# Editing a minibinder against a DUF393 protein

The target is a DUF393 domain-containing protein from Luteolibacter, and the sequence used here may be just one domain of it.

Target sequence: MKTLRFYIHPECERCRRLSHFHRRFDWQHRIEHTTRTPATGELKPGQVVAQDIESGEYFQGHRAIQALCRTIPLYRIFLPLFWLKPVRDKLDLQLSGCVNGLCEV

Its site is mostly helical, with aromatic and aliphatic side chains bordered by charged ones. The binder is an 81-residue miniprotein with three helices.

Starting binder: GSKAFYKMVKGMVEMLEEELKEAEKRMKKKGLHKDKKKKKLIKILKSIIKLIKKLLKSSKSSIAAITIALILAMITLILLL

Predicted complex (target, then binder):
């Protein structure tokens, strides 16, 4: 049963590659991957958005990755990373889209 | 089980190596390959990846040691970006 909807920009090759990689470990098929536009607005290349399917709550930036890590059982070992402000800040910067005019994701 | 964990770690090492190579390419294109901070992070990440590979080959390695090493590699990669 799908519990998380993960939105990526259709033209972000890195996003597609990483999404494909994470699918290898979602053995319970809990994640619906989509290139549709989330209700929160259009994505910039490199941005990701996650949505809890049951509650409808949206997550952006590091919180989207955190939700991904909560959903894939083996990825739960990475949850302590989000206790670290430098990690949260770097992820938010990297997932904001075109960082400093650099859209290489 | 433990077989699933080792499969995940092996896949993560491959992903780390790919992301490291892409990071090095981006640095060369932007002329940042001489940045001392980023060079140090690359060196650290390469060392951690080598350590994880060594731990994966050893029958005496603990899951905890591999997990700690993998977490450190992920932190280093995130800081490198």
């Amino acid at each position: 049963m799908k519990t998380l909807r993960f939105y990526i920009h259709p033209e972000c090759e890195r996003c597609r590659r990483l999404s494909h990689f994470h699918r290898r470990f979602d053995w319970q098929h809990r994640i619906e991957h989509t290139t549709r536009t989330p209700a929160t607005g259009e994505l910039k290349p490199g941005q990701v958005v996650a949505q809890d399917i049951e509650s409808g709550e949206y997550f952006q930036g590091h919180r989207a990755i955190q939700a991904l890590c909560r959903t894939i059982p083996l990825y739960r070992i990475f949850l302590p990373l989000f206790w670290l402000k430098p990690v949260r800040d770097k992820l938010d910067l990297q997932l904001s889209g075109c960082v400093n005019g650099l859209c290489e994701v | 089980g433990s077989k699933a964990f080792y499969k995940m770690v092996k896949g993560m090492v491959e992903m780390l190596e790919e992301e490291l190579k892409e990071a090095e390419k981006r640095m060369k294109k932007k002329g940042l390959h001489k940045d001392k901070k980023k060079k140090k992070l690359i060196k650290i990440l390469k060392s951690i990846i080598k350590l994880i590979k060594k731990l994966l080959k050893s029958s005496k390695s603990s899951i905890a040691a591999i997990t700690i090493a993998l977490i450190l590699a992920m932190i280093t990669l995130i800081l490198l970006l």

All structures and binding effects here are computed estimates, not yet confirmed by experiment. Each variant is compared with the parent sequence, the best design up to that point. Edits always refer to binder residues.

## L81Y

The binder's C-terminal L81 rests against target Q94 and makes a backbone hydrogen bond to target K90. Tyrosine here is predicted to be strongly deleterious. No reliable binding mode emerges, so contacts cannot explain the loss.

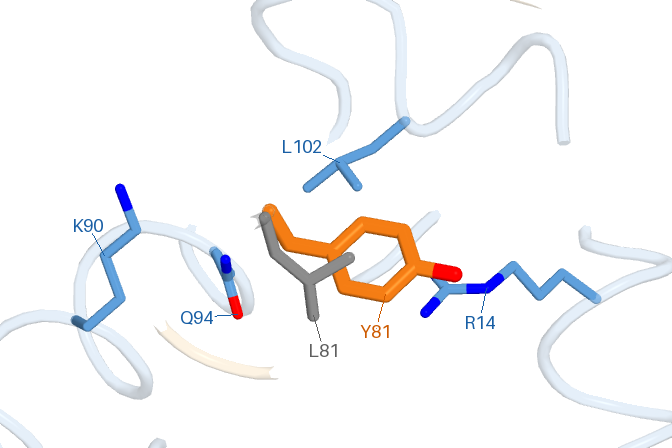
L81Y near target R14, K90, Q94 and L102, with the old side chain gray, the new one orange and target residues blue. In every panel, a dashed line is a polar contact in that particular model; the text counts only contacts that most of the models share.

## I48A

I48, in helix 2, has no lasting contact with the target. The alanine variant underperforms in silico and cannot be placed with confidence. Isoleucine may help support the binder's own fold.

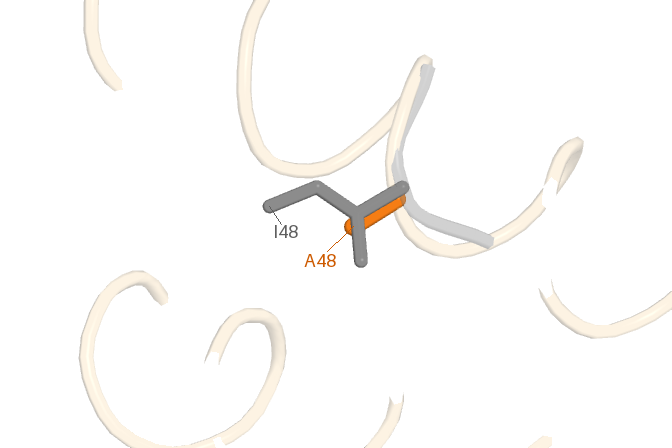
I48A, with no target residue close enough to draw.

## E18I

In helix 1, E18 makes no consistent target contact. The calculation favors isoleucine, and this variant becomes the parent sequence. I18 only grazes target R17, but binder M15 gains contact with target L18, suggesting that the helix settles better against the site.

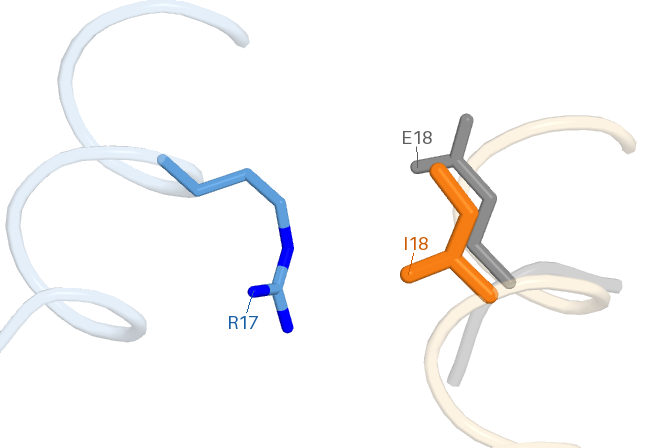
E18I beside target R17.

## E19G

Neighboring E19 forms salt bridges with target R14 and R17. With glycine, the design is expected to be a weaker binder. It adopts a different pose, with G19 brushing target L84 and V87. Losing the charge pairing probably removes an anchor, and glycine also tends to destabilize helices.

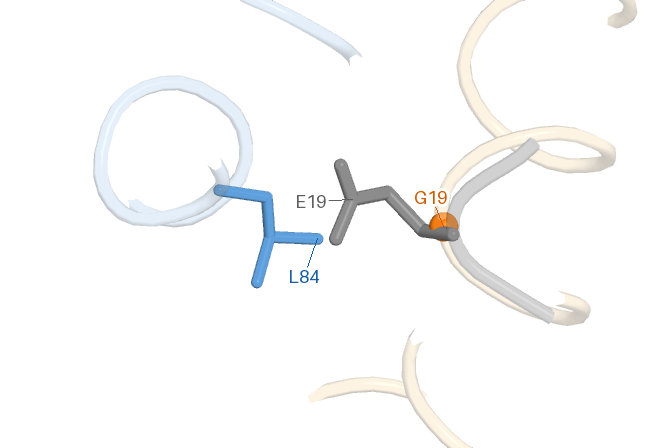
E19G near target L84, with the old binder laid onto the new pose.

## E22V

Further along helix 1, E22 lightly touches target R17. Valine is predicted to be damaging. It barely reaches target E104, while binder I78 loses its packing against target K90 and L91. A small shift of the whole binder could explain that distant effect.

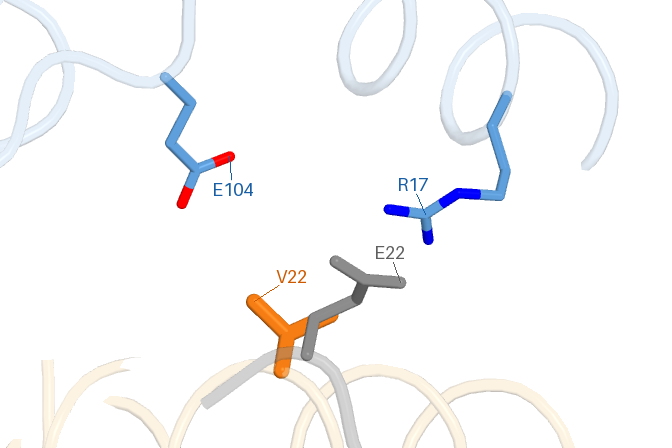
E22V with target R17 and E104.

## E14L/M74Q/L81K

E14 skims target R24, M74 in helix 3 lies against target F78, and L81 contacts target Q94. The combination is heavily disfavored by the calculation, with no dependable pose. Putting polar glutamine against an aromatic ring is one possible cause, but the edits cannot be separated.

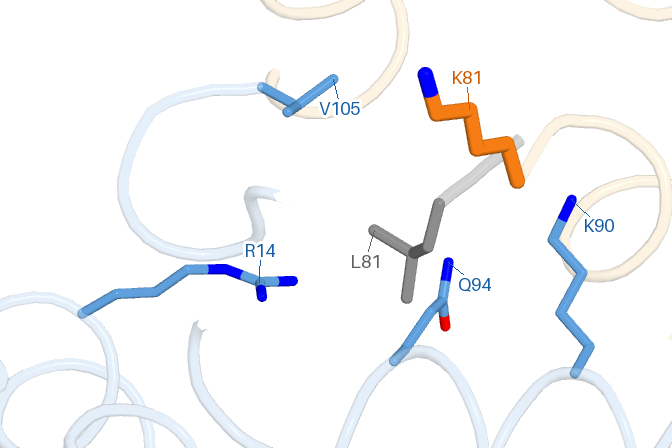
L81K with target R14, K90, Q94 and V105.

## G11A/K29R

G11 in helix 1 barely meets target F21 and R24, and K29 has no steady target partner. The pair is predicted to be beneficial, and both edits enter the parent sequence. A11 packs against target F21 and F25, while R29 still finds no partner. A helix-friendly methyl group filling a small gap is the likelier explanation, though neither edit is tested alone.

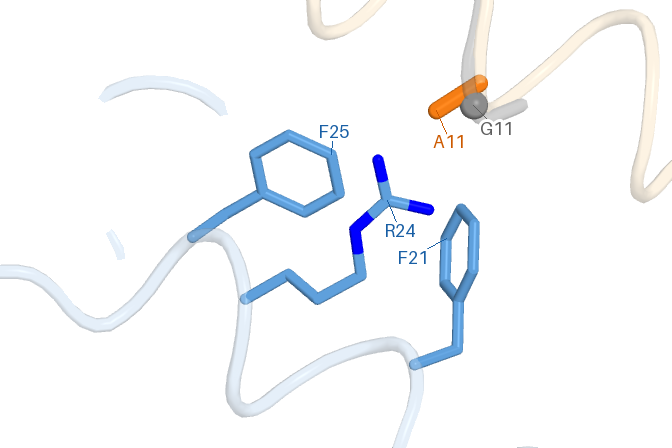
G11A facing target F21, R24 and F25.

## F5M/A11R

F5 makes glancing contact with target L74 and I77, while A11 sits against target F21 and F25. This variant is expected to be a much weaker binder, and its placement is uncertain. A long, charged arginine may not fit where alanine did, although F5M could contribute.

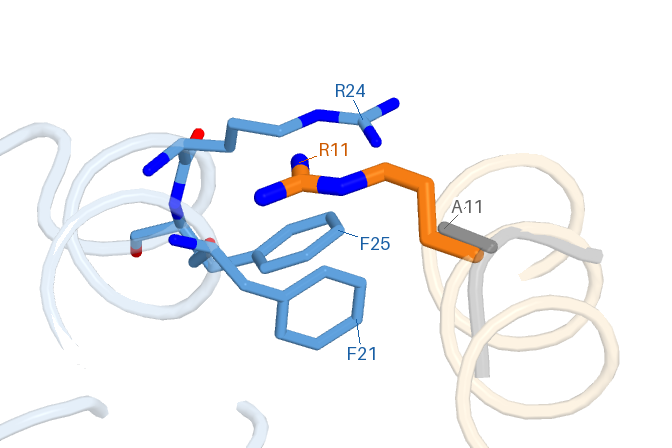
A11R with target F21, R24 and F25, the variant laid onto the earlier design's pose.

## M8F

M8 in helix 1 nestles among target F25, L74 and Y75. Phenylalanine outperforms it in silico and is carried forward. F8 keeps those partners and adds target F78, while binder M12 loses touch with target Y75. A rigid ring plausibly fills this aromatic pocket better than a flexible methionine.

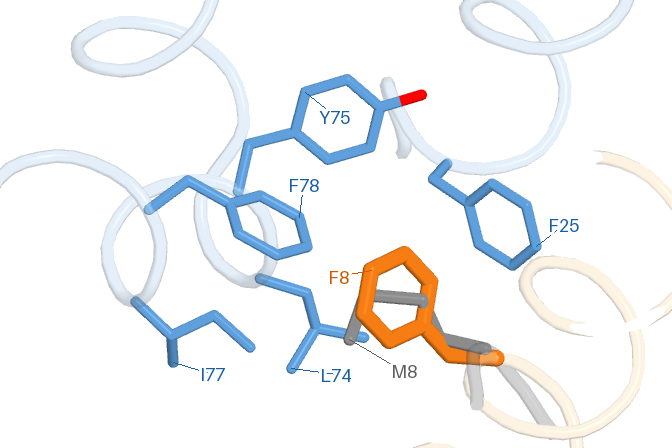
M8F among target F25, L74, Y75, I77 and F78.

## K30N/L81R

K30 forms a salt bridge with target E104, and L81 meets target K90 and Q94. Together the edits are predicted to be neutral, leaving the parent sequence in place. N30 loses the bridge. R81 packs against target Q94 and V105 but brings its positive charge near target R14. Either these contacts matter little or their effects cancel.

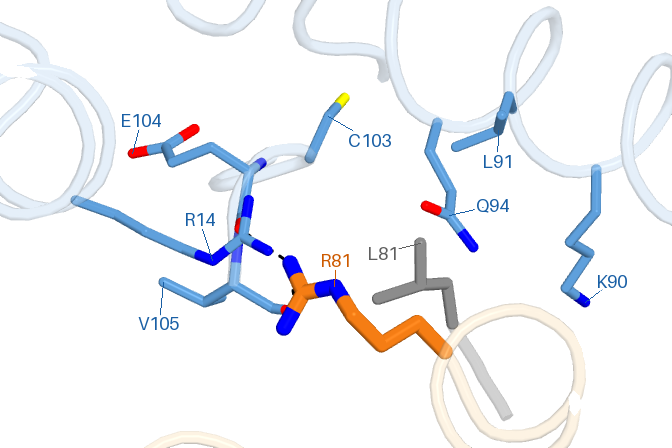
L81R with target R14, K90, Q94 and V105 among its neighbors.

## K50E

K50 in helix 2 has no regular contact with the target. Reversing its charge is predicted to be tolerated, with no gain to carry forward. E50 also stays out of the interface, which probably explains the indifference.

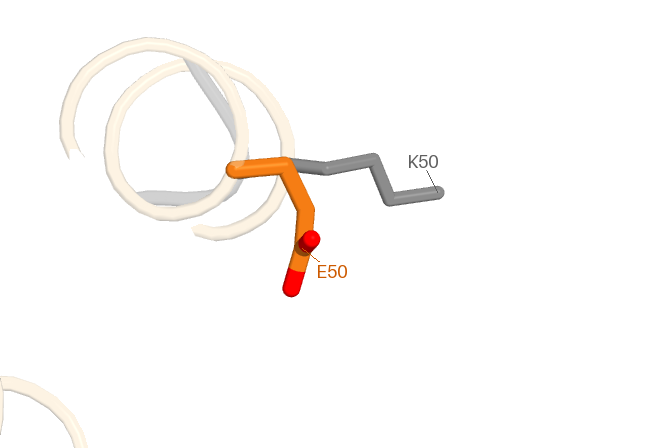
K50E, with no target residue within drawing range.

## L81W

Binder L81 still has its backbone bond to target K90 and its contact with target Q94. Tryptophan is predicted to be neutral and is not adopted. It keeps the bond and spreads across target R14, K90, L91 and Q94, so extra contact here need not help. Bulk alone also seems an unlikely explanation for the tyrosine result, which came from an earlier parent sequence.

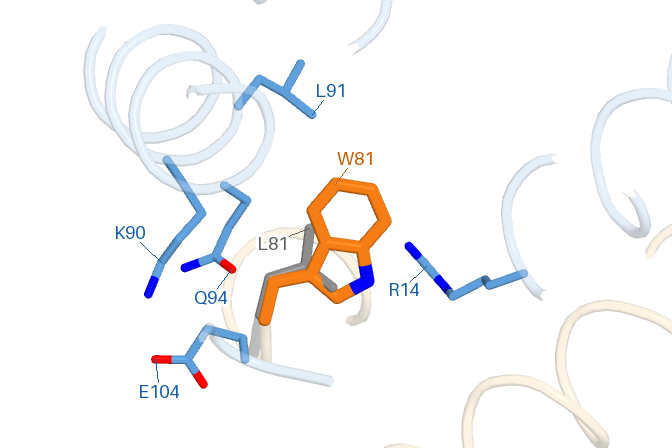
L81W against target R14, K90, L91 and Q94.

## M15Y/I78V/L81D

M15 lies on target L18 and F21, I78 in helix 3 on target V87, K90 and L91, and L81 beside target K90 and Q94. The calculation strongly disfavors this set. Y15 loses target L18. V78 loses K90 but gains a backbone hydrogen bond to Q94, and D81 forms a salt bridge with target R14. The new polar contacts may not make up for poorer packing.

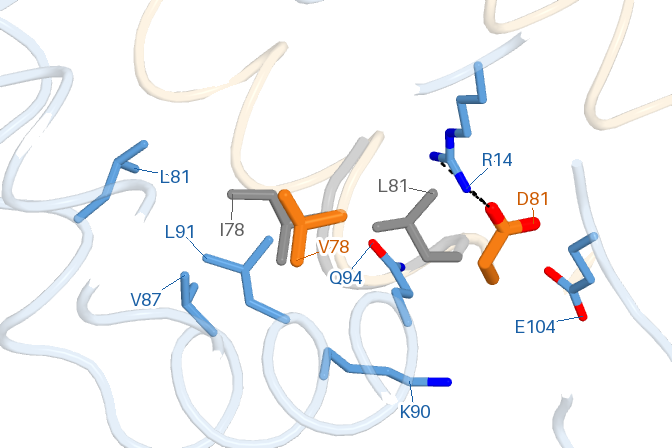
I78V and L81D with target R14, V87, K90, L91 and Q94.

## A11V/K30F/L70F

A11 contacts target F21 and F25, K30 pairs with target E104, and L70 in helix 3 leans on target F78. These edits are predicted to be severely damaging. V11 adds target R24, F70 adds target I77, and F30 has no steady partner. Along helix 3, I71 gains packing, but T67, I75 and I78 lose contact with target I77, L84 and L91, respectively. The larger side chains may push the helices out of position.

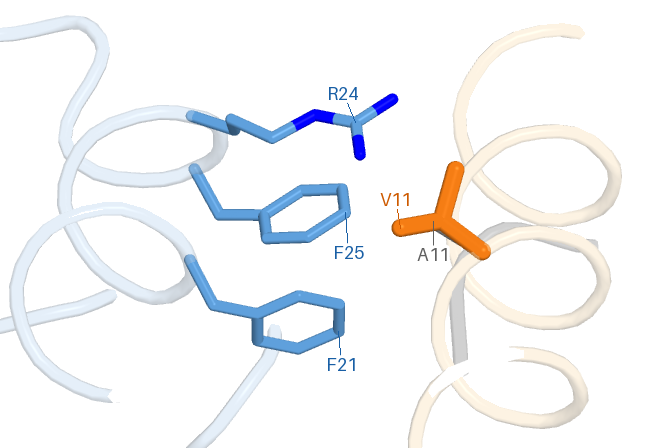
A11V beside target F21, R24 and F25.

## A4E/K30I/K38R

A4 touches target W27, K30 bridges to target E104, and K38 in helix 2 sits near the like-charged target K90. The variant performs about the same in silico, so the parent sequence stays. E4 retains W27, I30 trades the bridge for packing on target L102, and R38 remains near K90. Again, the salt bridge at position 30 looks dispensable.

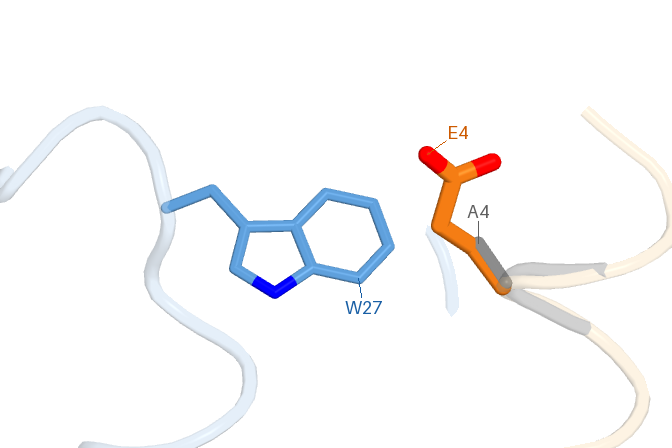
A4E against target W27.

## F8Y/A11R/L79N

F8 occupies the pocket of target F25, L74, Y75 and F78, A11 meets target F21 and F25, and L79 in helix 3 touches target P86. A much weaker binder is expected, with no trustworthy pose. All three edits add polarity at nonpolar contacts. A11R is suspect because both variants carrying it fare badly, but it is never isolated.

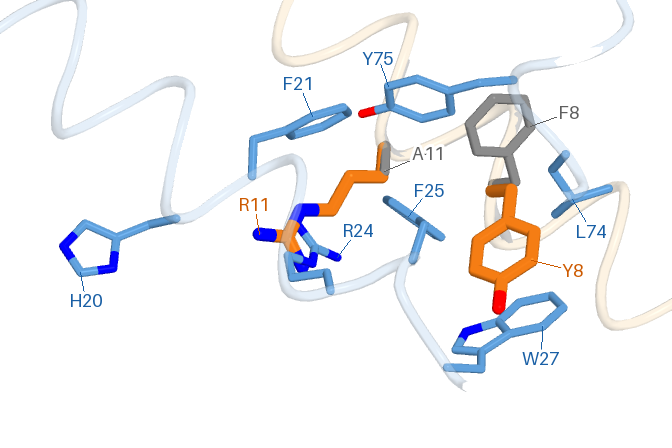
F8Y and A11R near target F21, F25, L74 and Y75, the variant laid onto the earlier design's pose.

## L79M/L81I

L79 rests on target P86, with L81 next to target K90 and Q94. The swaps are predicted to be tolerated but offer no advantage, and are not kept. M79 adds target K90, while I81 makes its backbone hydrogen bond to Q94 instead. This end of the binder seems to accept several similar arrangements.

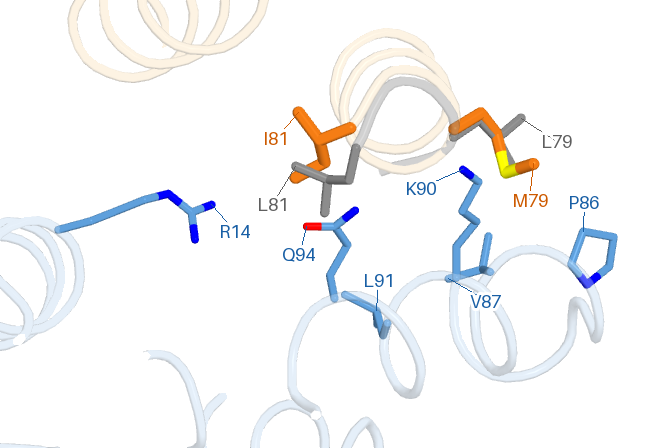
L79M and L81I near target P86, K90 and Q94.

## V9A/I71Q/L81N

V9 has no stable target contact, I71 in helix 3 grazes target I77, F78 and L81, and the binder's own L81 meets target K90 and Q94. The trio is predicted to be advantageous and becomes the parent sequence.

Q71 hydrogen-bonds to the backbone of target I77 and packs against target L81. A9 stays out of contact, and N81 keeps only Q94. Binder L70 gains target I77, while L79 leaves target P86. The new hydrogen bond may help seat helix 3, but no edit can take sole credit.

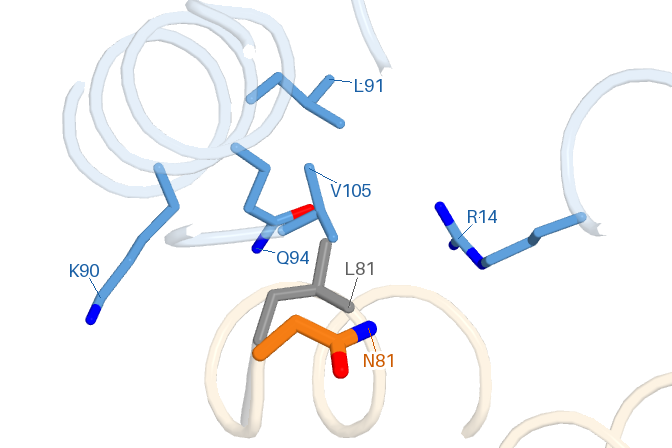
L81N with target R14, K90, L91, Q94 and V105.

## The resulting design

The best design overall combines M8F/V9A/G11A/E18I/K29R/I71Q/L81N. It is expected to be a far stronger binder than the start, and its interface is predicted with confidence.

Final binder: GSKAFYKFAKAMVEMLEIELKEAEKRMKRKGLHKDKKKKKLIKILKSIIKLIKKLLKSSKSSIAAITIALQLAMITLILLN

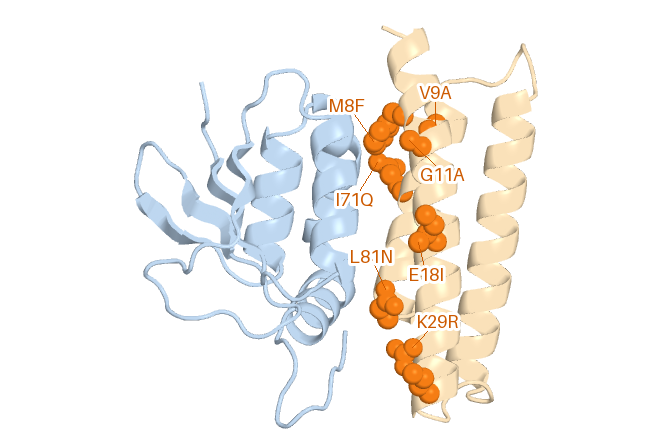
The whole complex, with the target pale blue, the binder pale orange and side chains that differ from the start as orange spheres.

## What this target wants

The predictions favor a close-fitting nonpolar face on binder helix 1: an aromatic F8 against target F25, L74 and Y75, a small A11 against F21 and F25, and methionines at 12 and 15 around F21. Beside the target's R14 and R17, they favor isoleucine at 18 and keeping the glutamates at 19 and 22.

On helix 3, the favored design uses nonpolar L70, M74, I75 and I78 to cover target I77, F78, L81, V87 and L91, with Q71 offering a hydrogen bond to the target's backbone. Binder positions 30 and 50 appear permissive, and 81 accepts varied side chains, though tyrosine is disfavored.

The calculations argue against glycine at 19, valine at 22 and trimming I48 to alanine. Less certainly, because the evidence comes from combined edits, they discourage larger residues at 11 and added polarity at 8, 15 or 74.